Side-chain edits to a nanobody against a Kangiella Mth938-like protein

The starting design was a 115-residue nanobody (VHH), modelled with its three CDR loops and one framework residue against an Mth938-like domain-containing protein from unclassified Kangiella. All structures and effects on binding described here were computed, not measured.

Target sequence: MNSYDNSKIIINGVSYSEPIAINGEKIITNSAIPAIKDMSIKDLKSLGFSDYEVVLLGTGNTLEFPDWELVEEAQCLGTPLEIMNTGAACRTFAILAGEGRKVLAILQP

Starting nanobody: EVQLVESGGGLVQAGESLRLSCAASGSVSGMLLVGWYRQPPGKQREGVAAILLLGSKMYAESVKGRFAISKANAKNTVYLQMNSLRPEDTAVYYCKVIWQKKEYWGQGTQVTVSS

Structure prediction before any mutation:
Amino acid sequence: MNSYDNSKIIINGVSYSEPIAINGEKIITNSAIPAIKDMSIKDLKSLGFSDYEVVLLGTGNTLEFPDWELVEEAQCLGTPLEIMNTGAACRTFAILAGEGRKVLAILQP
Amino acid sequence: EVQLVESGGGLVQAGESLRLSCAASGSVSGMLLVGWYRQPPGKQREGVAAILLLGSKMYAESVKGRFAISKANAKNTVYLQMNSLRPEDTAVYYCKVIWQKKEYWGQGTQVTVSS
């Protein structure tokens, strides 16, 4: 069960205090995930953005938006980039993955 | 092709409210971004508010707490509620959507806020 509590991301009982990415199969820990304000389209592409039906960006305890241009660039590539706090991202990921959708969650602690 | 028609602009005094509407020729429920942009006099067009596919809303810092974006899927319409208007909100306001990897823009509606 995936959850978020006290700035920690909990995946199957394991606690993470750094940014991570997850899909329905594994945790992607070998990519440098920048802070929300520093994120670029190249960072999203390096995580396989276009391979997913939806990409969720969990921004930590509070909602924080990346640069307006990043959101527009991502949406024009055709895969939705959805931005929410990390707790909401974990809950949305569980629903979408449970439905069998190919979803990526990029989570800030 | 998506056609967008904005309405609801006009002249108001500082502190008053306006509600902008954008009627879309297609369904807004499937669009990856529906939003409002503005071009102040002599400045570049800038983002104001947007709704993403799953309902997340983003706002420019200058309008947070004063403006609210919404959509009515049954009416294929996007709204911008603008409260506590200031003279610096004076601009042509444009509706924009992103659908099927393309951007679509309306023709714009003028909002003028007098001091």

Numbering is sequential along each chain rather than by an antibody scheme. Binder Tyr37, in the framework, hydrogen-bonded to Trp68 and Glu72 on a target helix, and CDR3 Lys96 formed a salt bridge with the same glutamate. CDR1 and CDR3 covered the end of that helix and the loop following it, while CDR2 reached from target Phe65 and Trp68 to the strand bearing Glu82 and Ile83. A script chose the edits, and each design was compared with its parent, the best design up to that point.

Changing CDR3 isoleucine 98 to valine gave a much poorer predicted binder. Ile98 had rested against Gln75 and Cys76 on the target helix, whereas valine, one carbon smaller, reached only Gln75. Binder Lys101 also lost touch with Cys76, suggesting that coverage of this end of the helix mattered.

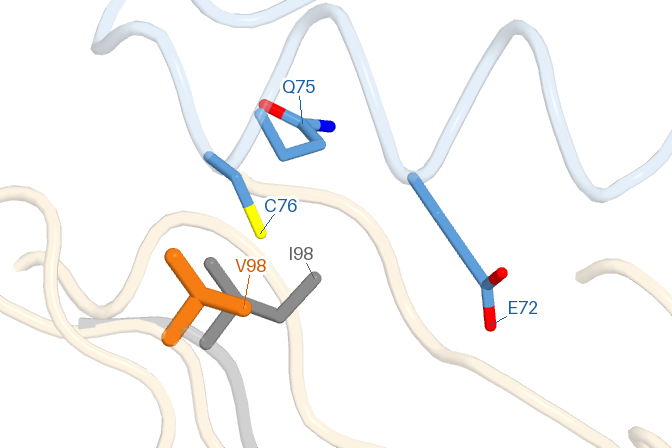
Isoleucine 98 to valine, with the old side chain in gray, the new one in orange, and target Glu72, Gln75 and Cys76 in blue. Throughout, dashed lines are the polar contacts of just the one model drawn; the text follows the consensus of the predictions, so the two can differ.

Tyrosine 59 to valine in CDR2, together with isoleucine 98 to tyrosine, was strongly disfavored by the calculation. Position 59 merely traded a glancing contact with target Trp68 for one with Phe65. Tyr98 kept target Cys76 but not Gln75, while binder Leu32 lost its backbone hydrogen bond to Gln75 and its contact with Gly78, and binder Lys101 left Cys76. The ring may have displaced its neighbors, although the edits were not separated.

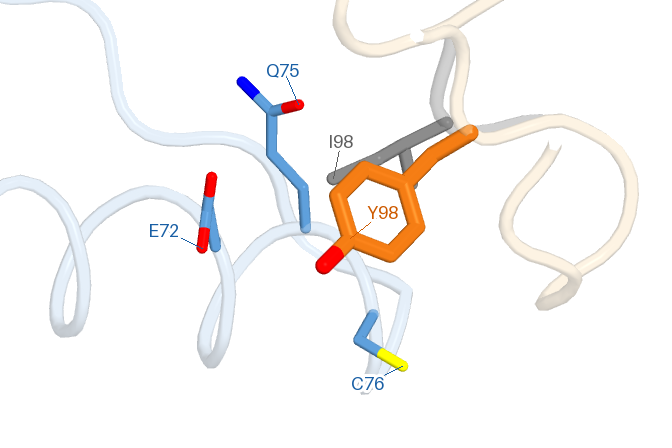
Isoleucine 98 to tyrosine, beside target Glu72, Gln75 and Cys76.

Two CDR1 edits, valine 28 to isoleucine and leucine 33 to phenylalanine, were together expected to hurt considerably. Position 28 had no consistent target contact in either form. Leu33 had only grazed target Val71, Glu72 and Gln75, while Phe33 pressed against Trp68 and Val71, and binder Ser56 gained a hydrogen bond to target Glu82. The added contact may have come at the cost of crowding the helix.

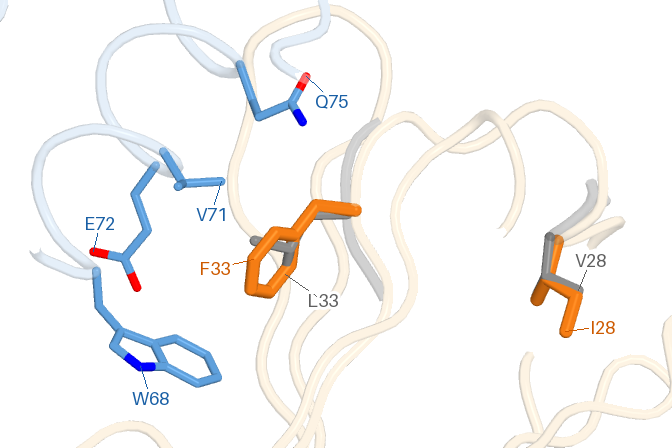
Leucine 33 to phenylalanine and valine 28 to isoleucine, with target Trp68, Val71, Glu72 and Gln75.

The calculation strongly disfavored methionine 58 to tyrosine in CDR2. Met58 had lain across a hydrophobic patch of target Phe65, Trp68 and Val71. Tyrosine kept the aromatic partners but lost Val71, probably because a rigid ring could not follow the surface as a flexible chain did.

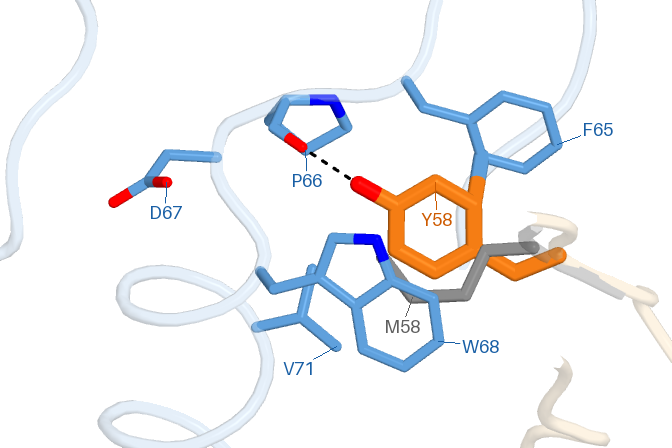
Methionine 58 to tyrosine, with target residues including Phe65, Trp68 and Val71.

Combining CDR2 serine 56 to tryptophan with isoleucine 98 to glycine produced a far poorer predicted binder. In the parent, Ser56 hydrogen-bonded to the backbone of target Ile83 and Ile98 covered the helix. The edited nanobody could not be placed reliably, so its contacts are unknown. Added bulk at one site, a missing side chain at the other, or both could have been responsible.

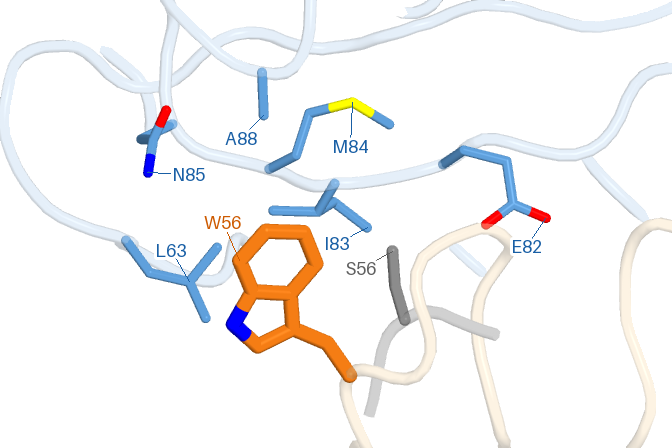
Serine 56 to tryptophan, with target residues including Leu63, Glu82, Ile83 and Met84.

Leucine 53 to asparagine, in CDR2, was expected to hurt. Asparagine preserved both the contact with target Pro80 and the backbone hydrogen bond to Glu82, and binder Ser56 gained a bond to that glutamate. No lost contact explained the result, though a polar amide is plausibly a poorer partner for a proline ring.

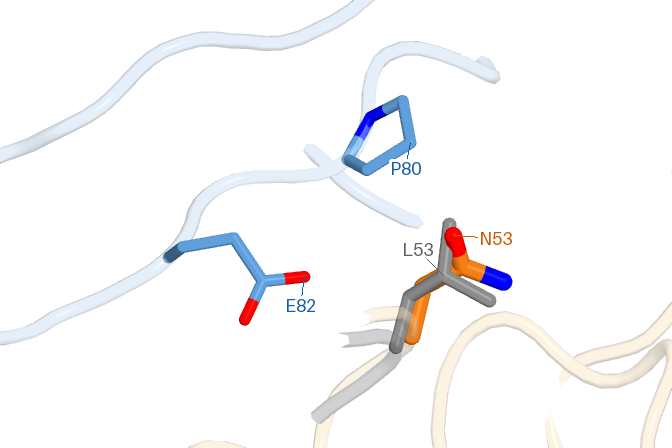
Leucine 53 to asparagine, beside target Pro80 and Glu82.

Changing CDR2 lysine 57 to alanine gave a better predicted binder, which became the parent. Both side chains only brushed target Phe65, so the contacts did not explain the gain. Removing a long, charged side chain between binder Ser56 and Met58 may have helped indirectly.

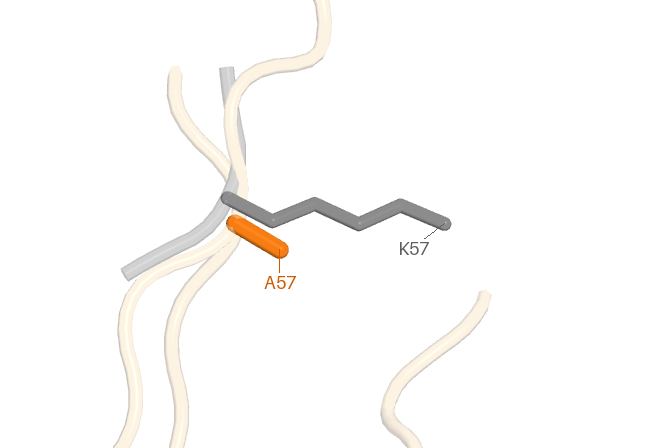
Lysine 57 to alanine, with no target residue close enough to be drawn.

With Ala57 carried forward, CDR1 leucine 32 to arginine left predicted binding about unchanged. Leu32 had lain against target Gln75, Gly78 and Pro80. Arginine stayed against Gln75 and Pro80 and hydrogen-bonded to the backbone of Gln75, Leu77 and Gly78. Binder Leu33 settled onto Gln75, but binder Leu53 and Glu103 lost target Pro80 and Cys76, respectively. Gains and losses apparently cancelled, and the parent was retained.

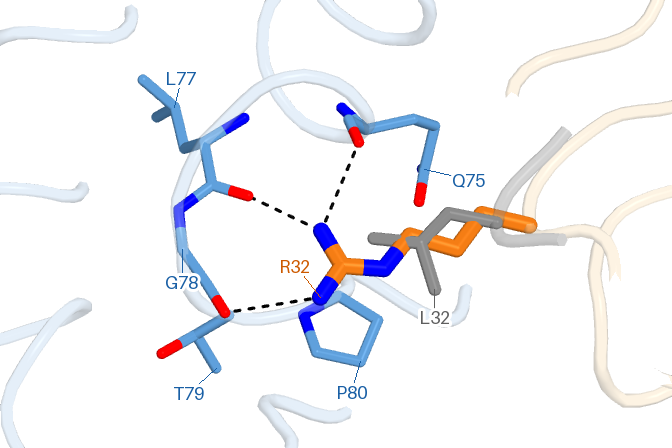
Leucine 32 to arginine, with target Gln75, Leu77, Gly78, Thr79 and Pro80.

Leucine 32 to serine was disfavored. Serine still touched target Gln75, as binder Leu33 now did, but the backbone hydrogen bond and the contacts with target Gly78 and Pro80 were gone. It was probably too short to span from the helix to the adjoining loop.

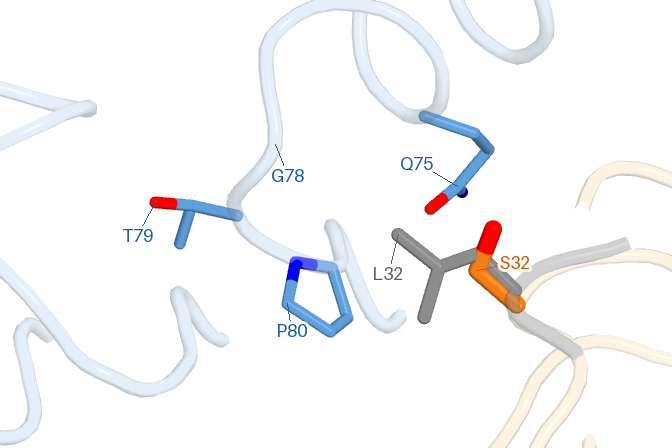
Leucine 32 to serine, with target Gln75, Gly78, Thr79 and Pro80.

In CDR2, leucine 54 to isoleucine made a much poorer predicted binder. Both isomers lay against target Glu82 and made a backbone hydrogen bond to it, and a close approach of like charges, binder Glu103 and target Glu72, even disappeared. The contacts therefore gave no explanation, but branching next to the backbone may fit poorly here.

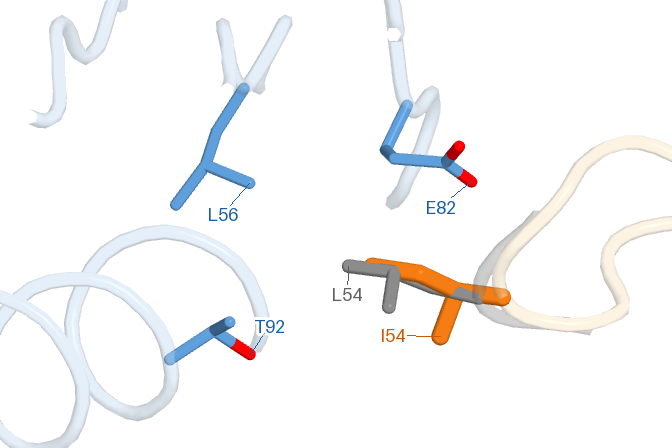
Leucine 54 to isoleucine, near target Leu56, Glu82 and Thr92.

Tyrosine 59 to methionine was expected to hurt. Either residue made only marginal contact with target Trp68, leaving the cause unclear. The tyrosine ring might instead have supported the nanobody's own structure around CDR2.

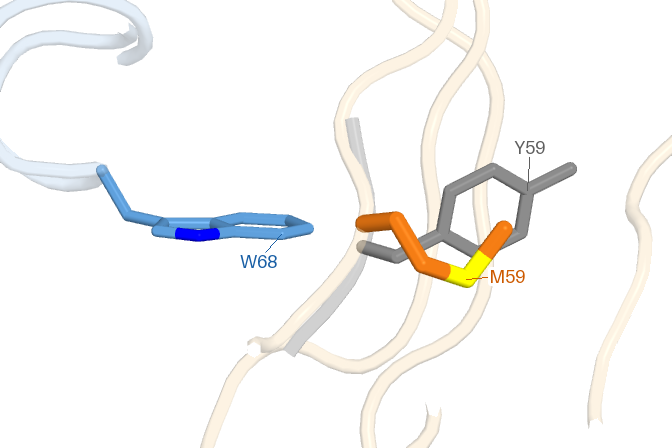
Tyrosine 59 to methionine, near target Trp68.

The CDR1 pair of serine 29 to alanine and leucine 33 to phenylalanine was strongly disfavored. Position 29 made no lasting target contact. Phe33 met target Trp68, Val71, Glu72 and Gln75, but binder Leu32 lost its backbone hydrogen bond to Gln75 and binder Leu52 lost Val71. Both designs containing Phe33 thus fared badly, which pointed to excess bulk there, although that edit was never made alone.

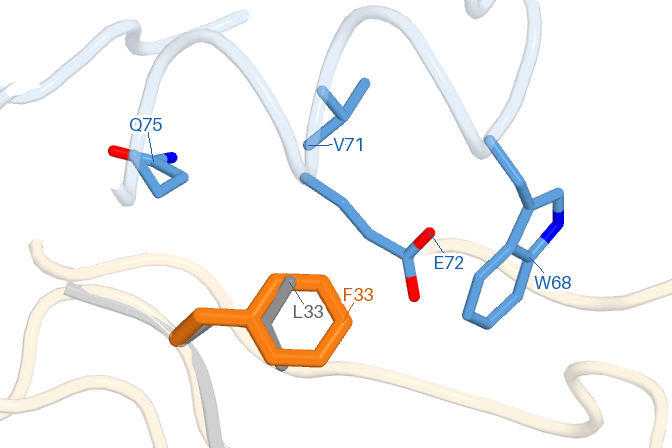
Leucine 33 to phenylalanine, with target Trp68, Val71, Glu72 and Gln75.

Methionine 58 to tyrosine, repeated on the Ala57 parent, again gave a far poorer predicted binder. As before, the ring met target Phe65 and Trp68 but missed Val71. The preference for methionine held with either lysine or alanine beside it.

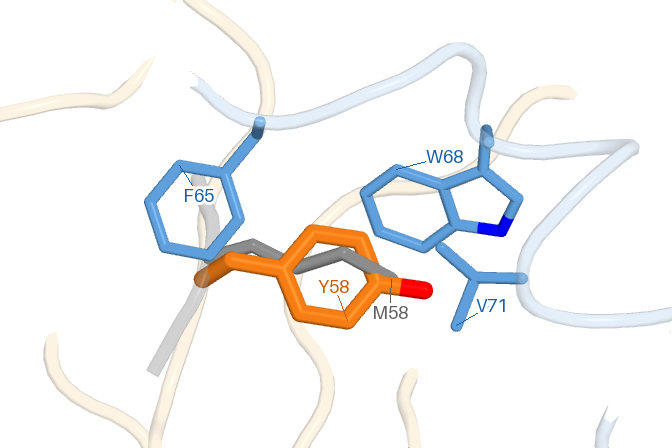
Methionine 58 to tyrosine, beside target Phe65, Trp68 and Val71.

Leucine 33 to serine, with CDR2 glycine 55 to glutamate, was expected to hurt greatly. Leu33 had skimmed the target helix and Gly55 had just reached target Glu82, but no dependable arrangement emerged for the new complex. Possible causes included lost hydrophobic bulk at position 33, lost glycine flexibility, and repulsion between the new glutamate and Glu82.

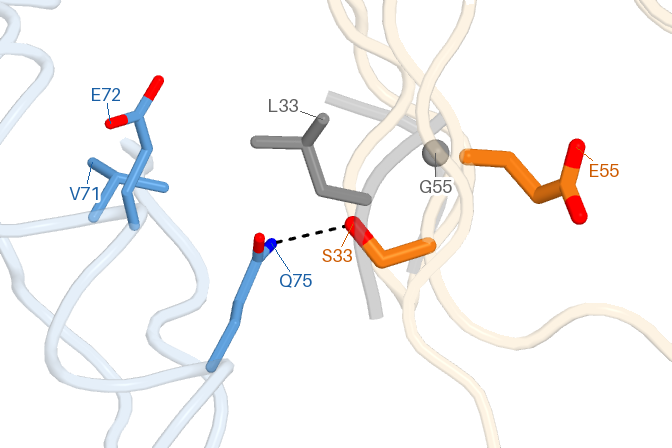
Leucine 33 to serine and glycine 55 to glutamate, with target Val71, Glu72 and Gln75.

The calculation disfavored alanine 57 to threonine combined with CDR3 lysine 102 to glutamine. Threonine, like alanine, scarcely reached target Phe65, and position 102 had no stable target contact before or after. The contacts neither explained the decline nor singled out one edit.

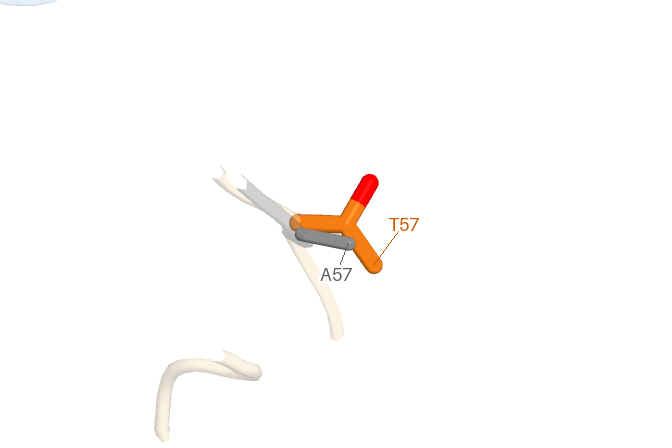
Alanine 57 to threonine, with no target residue close enough to be drawn.

Serine 56 to methionine yielded a much poorer predicted binder. Methionine reached target Leu63 but gave up the hydrogen bond to the backbone of Ile83. A new hydrophobic contact apparently could not replace a small hydroxyl group fastening CDR2 to the target strand.

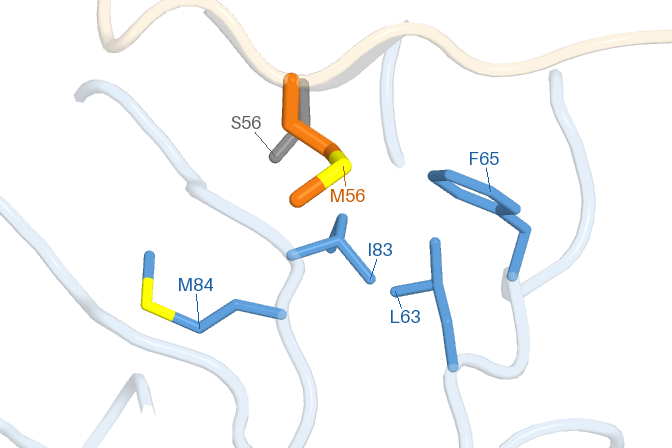
Serine 56 to methionine, with target Leu63, Phe65, Ile83 and Met84.

Leucine 32 to phenylalanine, together with leucine 54 to phenylalanine, was favored by the calculation, and both edits were kept. Phe32 lost the backbone hydrogen bond to target Gln75 but covered Thr79 as well as Gln75, Gly78 and Pro80. Phe54 preserved its interactions with target Glu82 and extended to target Val54, Leu56 and Thr92. Binder Leu33 gained target Gln75, while binder Leu52 and Glu103 lost target Val71 and Cys76, respectively. Broader packing by the rings probably outweighed the losses, but neither edit could be credited alone.

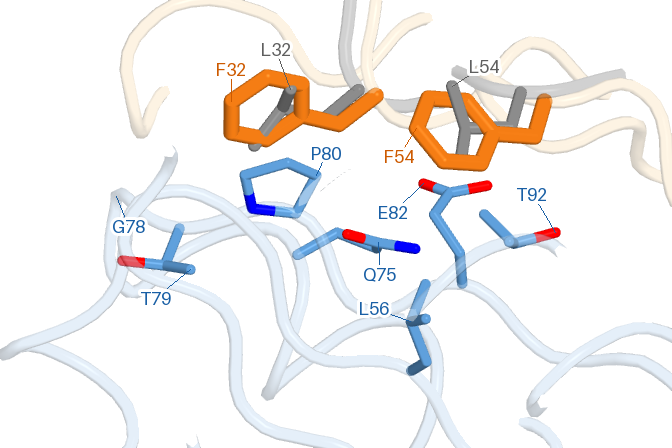
Leucines 32 and 54 to phenylalanine, with target Leu56, Gln75, Gly78, Thr79, Pro80, Glu82 and Thr92.

The best design overall carried Phe32, Phe54 and Ala57. It was a far better predicted binder than the starting nanobody, and its interface was modelled with confidence.

Final nanobody: EVQLVESGGGLVQAGESLRLSCAASGSVSGMFLVGWYRQPPGKQREGVAAILLFGSAMYAESVKGRFAISKANAKNTVYLQMNSLRPEDTAVYYCKVIWQKKEYWGQGTQVTVSS

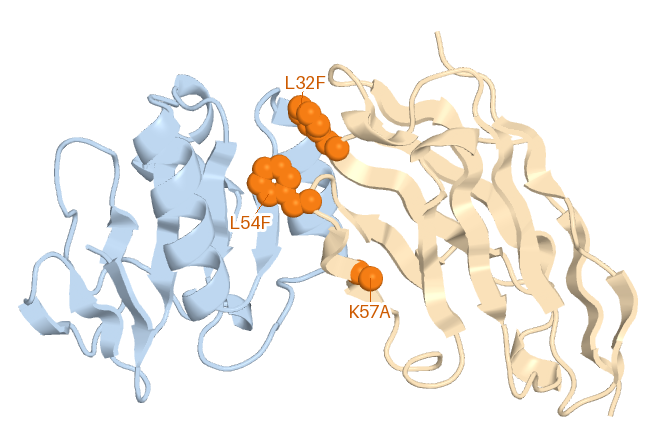
The final complex, with the target in pale blue, the binder in pale orange, and the changed side chains Phe32, Phe54 and Ala57 as orange spheres.

Against this target, the predictions favor broad hydrophobic coverage around a few polar anchors. On the target helix, they favor flexible methionine at binder position 58, against Trp68, Val71 and nearby Phe65, and isoleucine at 98, against Gln75 and Cys76. Binder Tyr37 and Lys96 supply polar partners for target Glu72, though neither was varied. The target loop around Pro80 suits a large side chain at binder position 32 and leucine at 53. Along the target strand, the favored design keeps backbone hydrogen bonds from binder positions 53 and 54 to Glu82, and a small serine at 56 bonded to Ile83. Phenylalanines at binder positions 32 and 54 are favored as a pair, with alanine at 57 and tyrosine at 59.

The predictions argue against serine at binder position 32, asparagine at 53, isoleucine at 54, bulk at 56, tyrosine at 58, methionine at 59 and a shorter side chain at 98. Less certainly, because the evidence came from paired edits, they also argue against a ring at 98 and against replacing Leu33 with a much larger or smaller residue.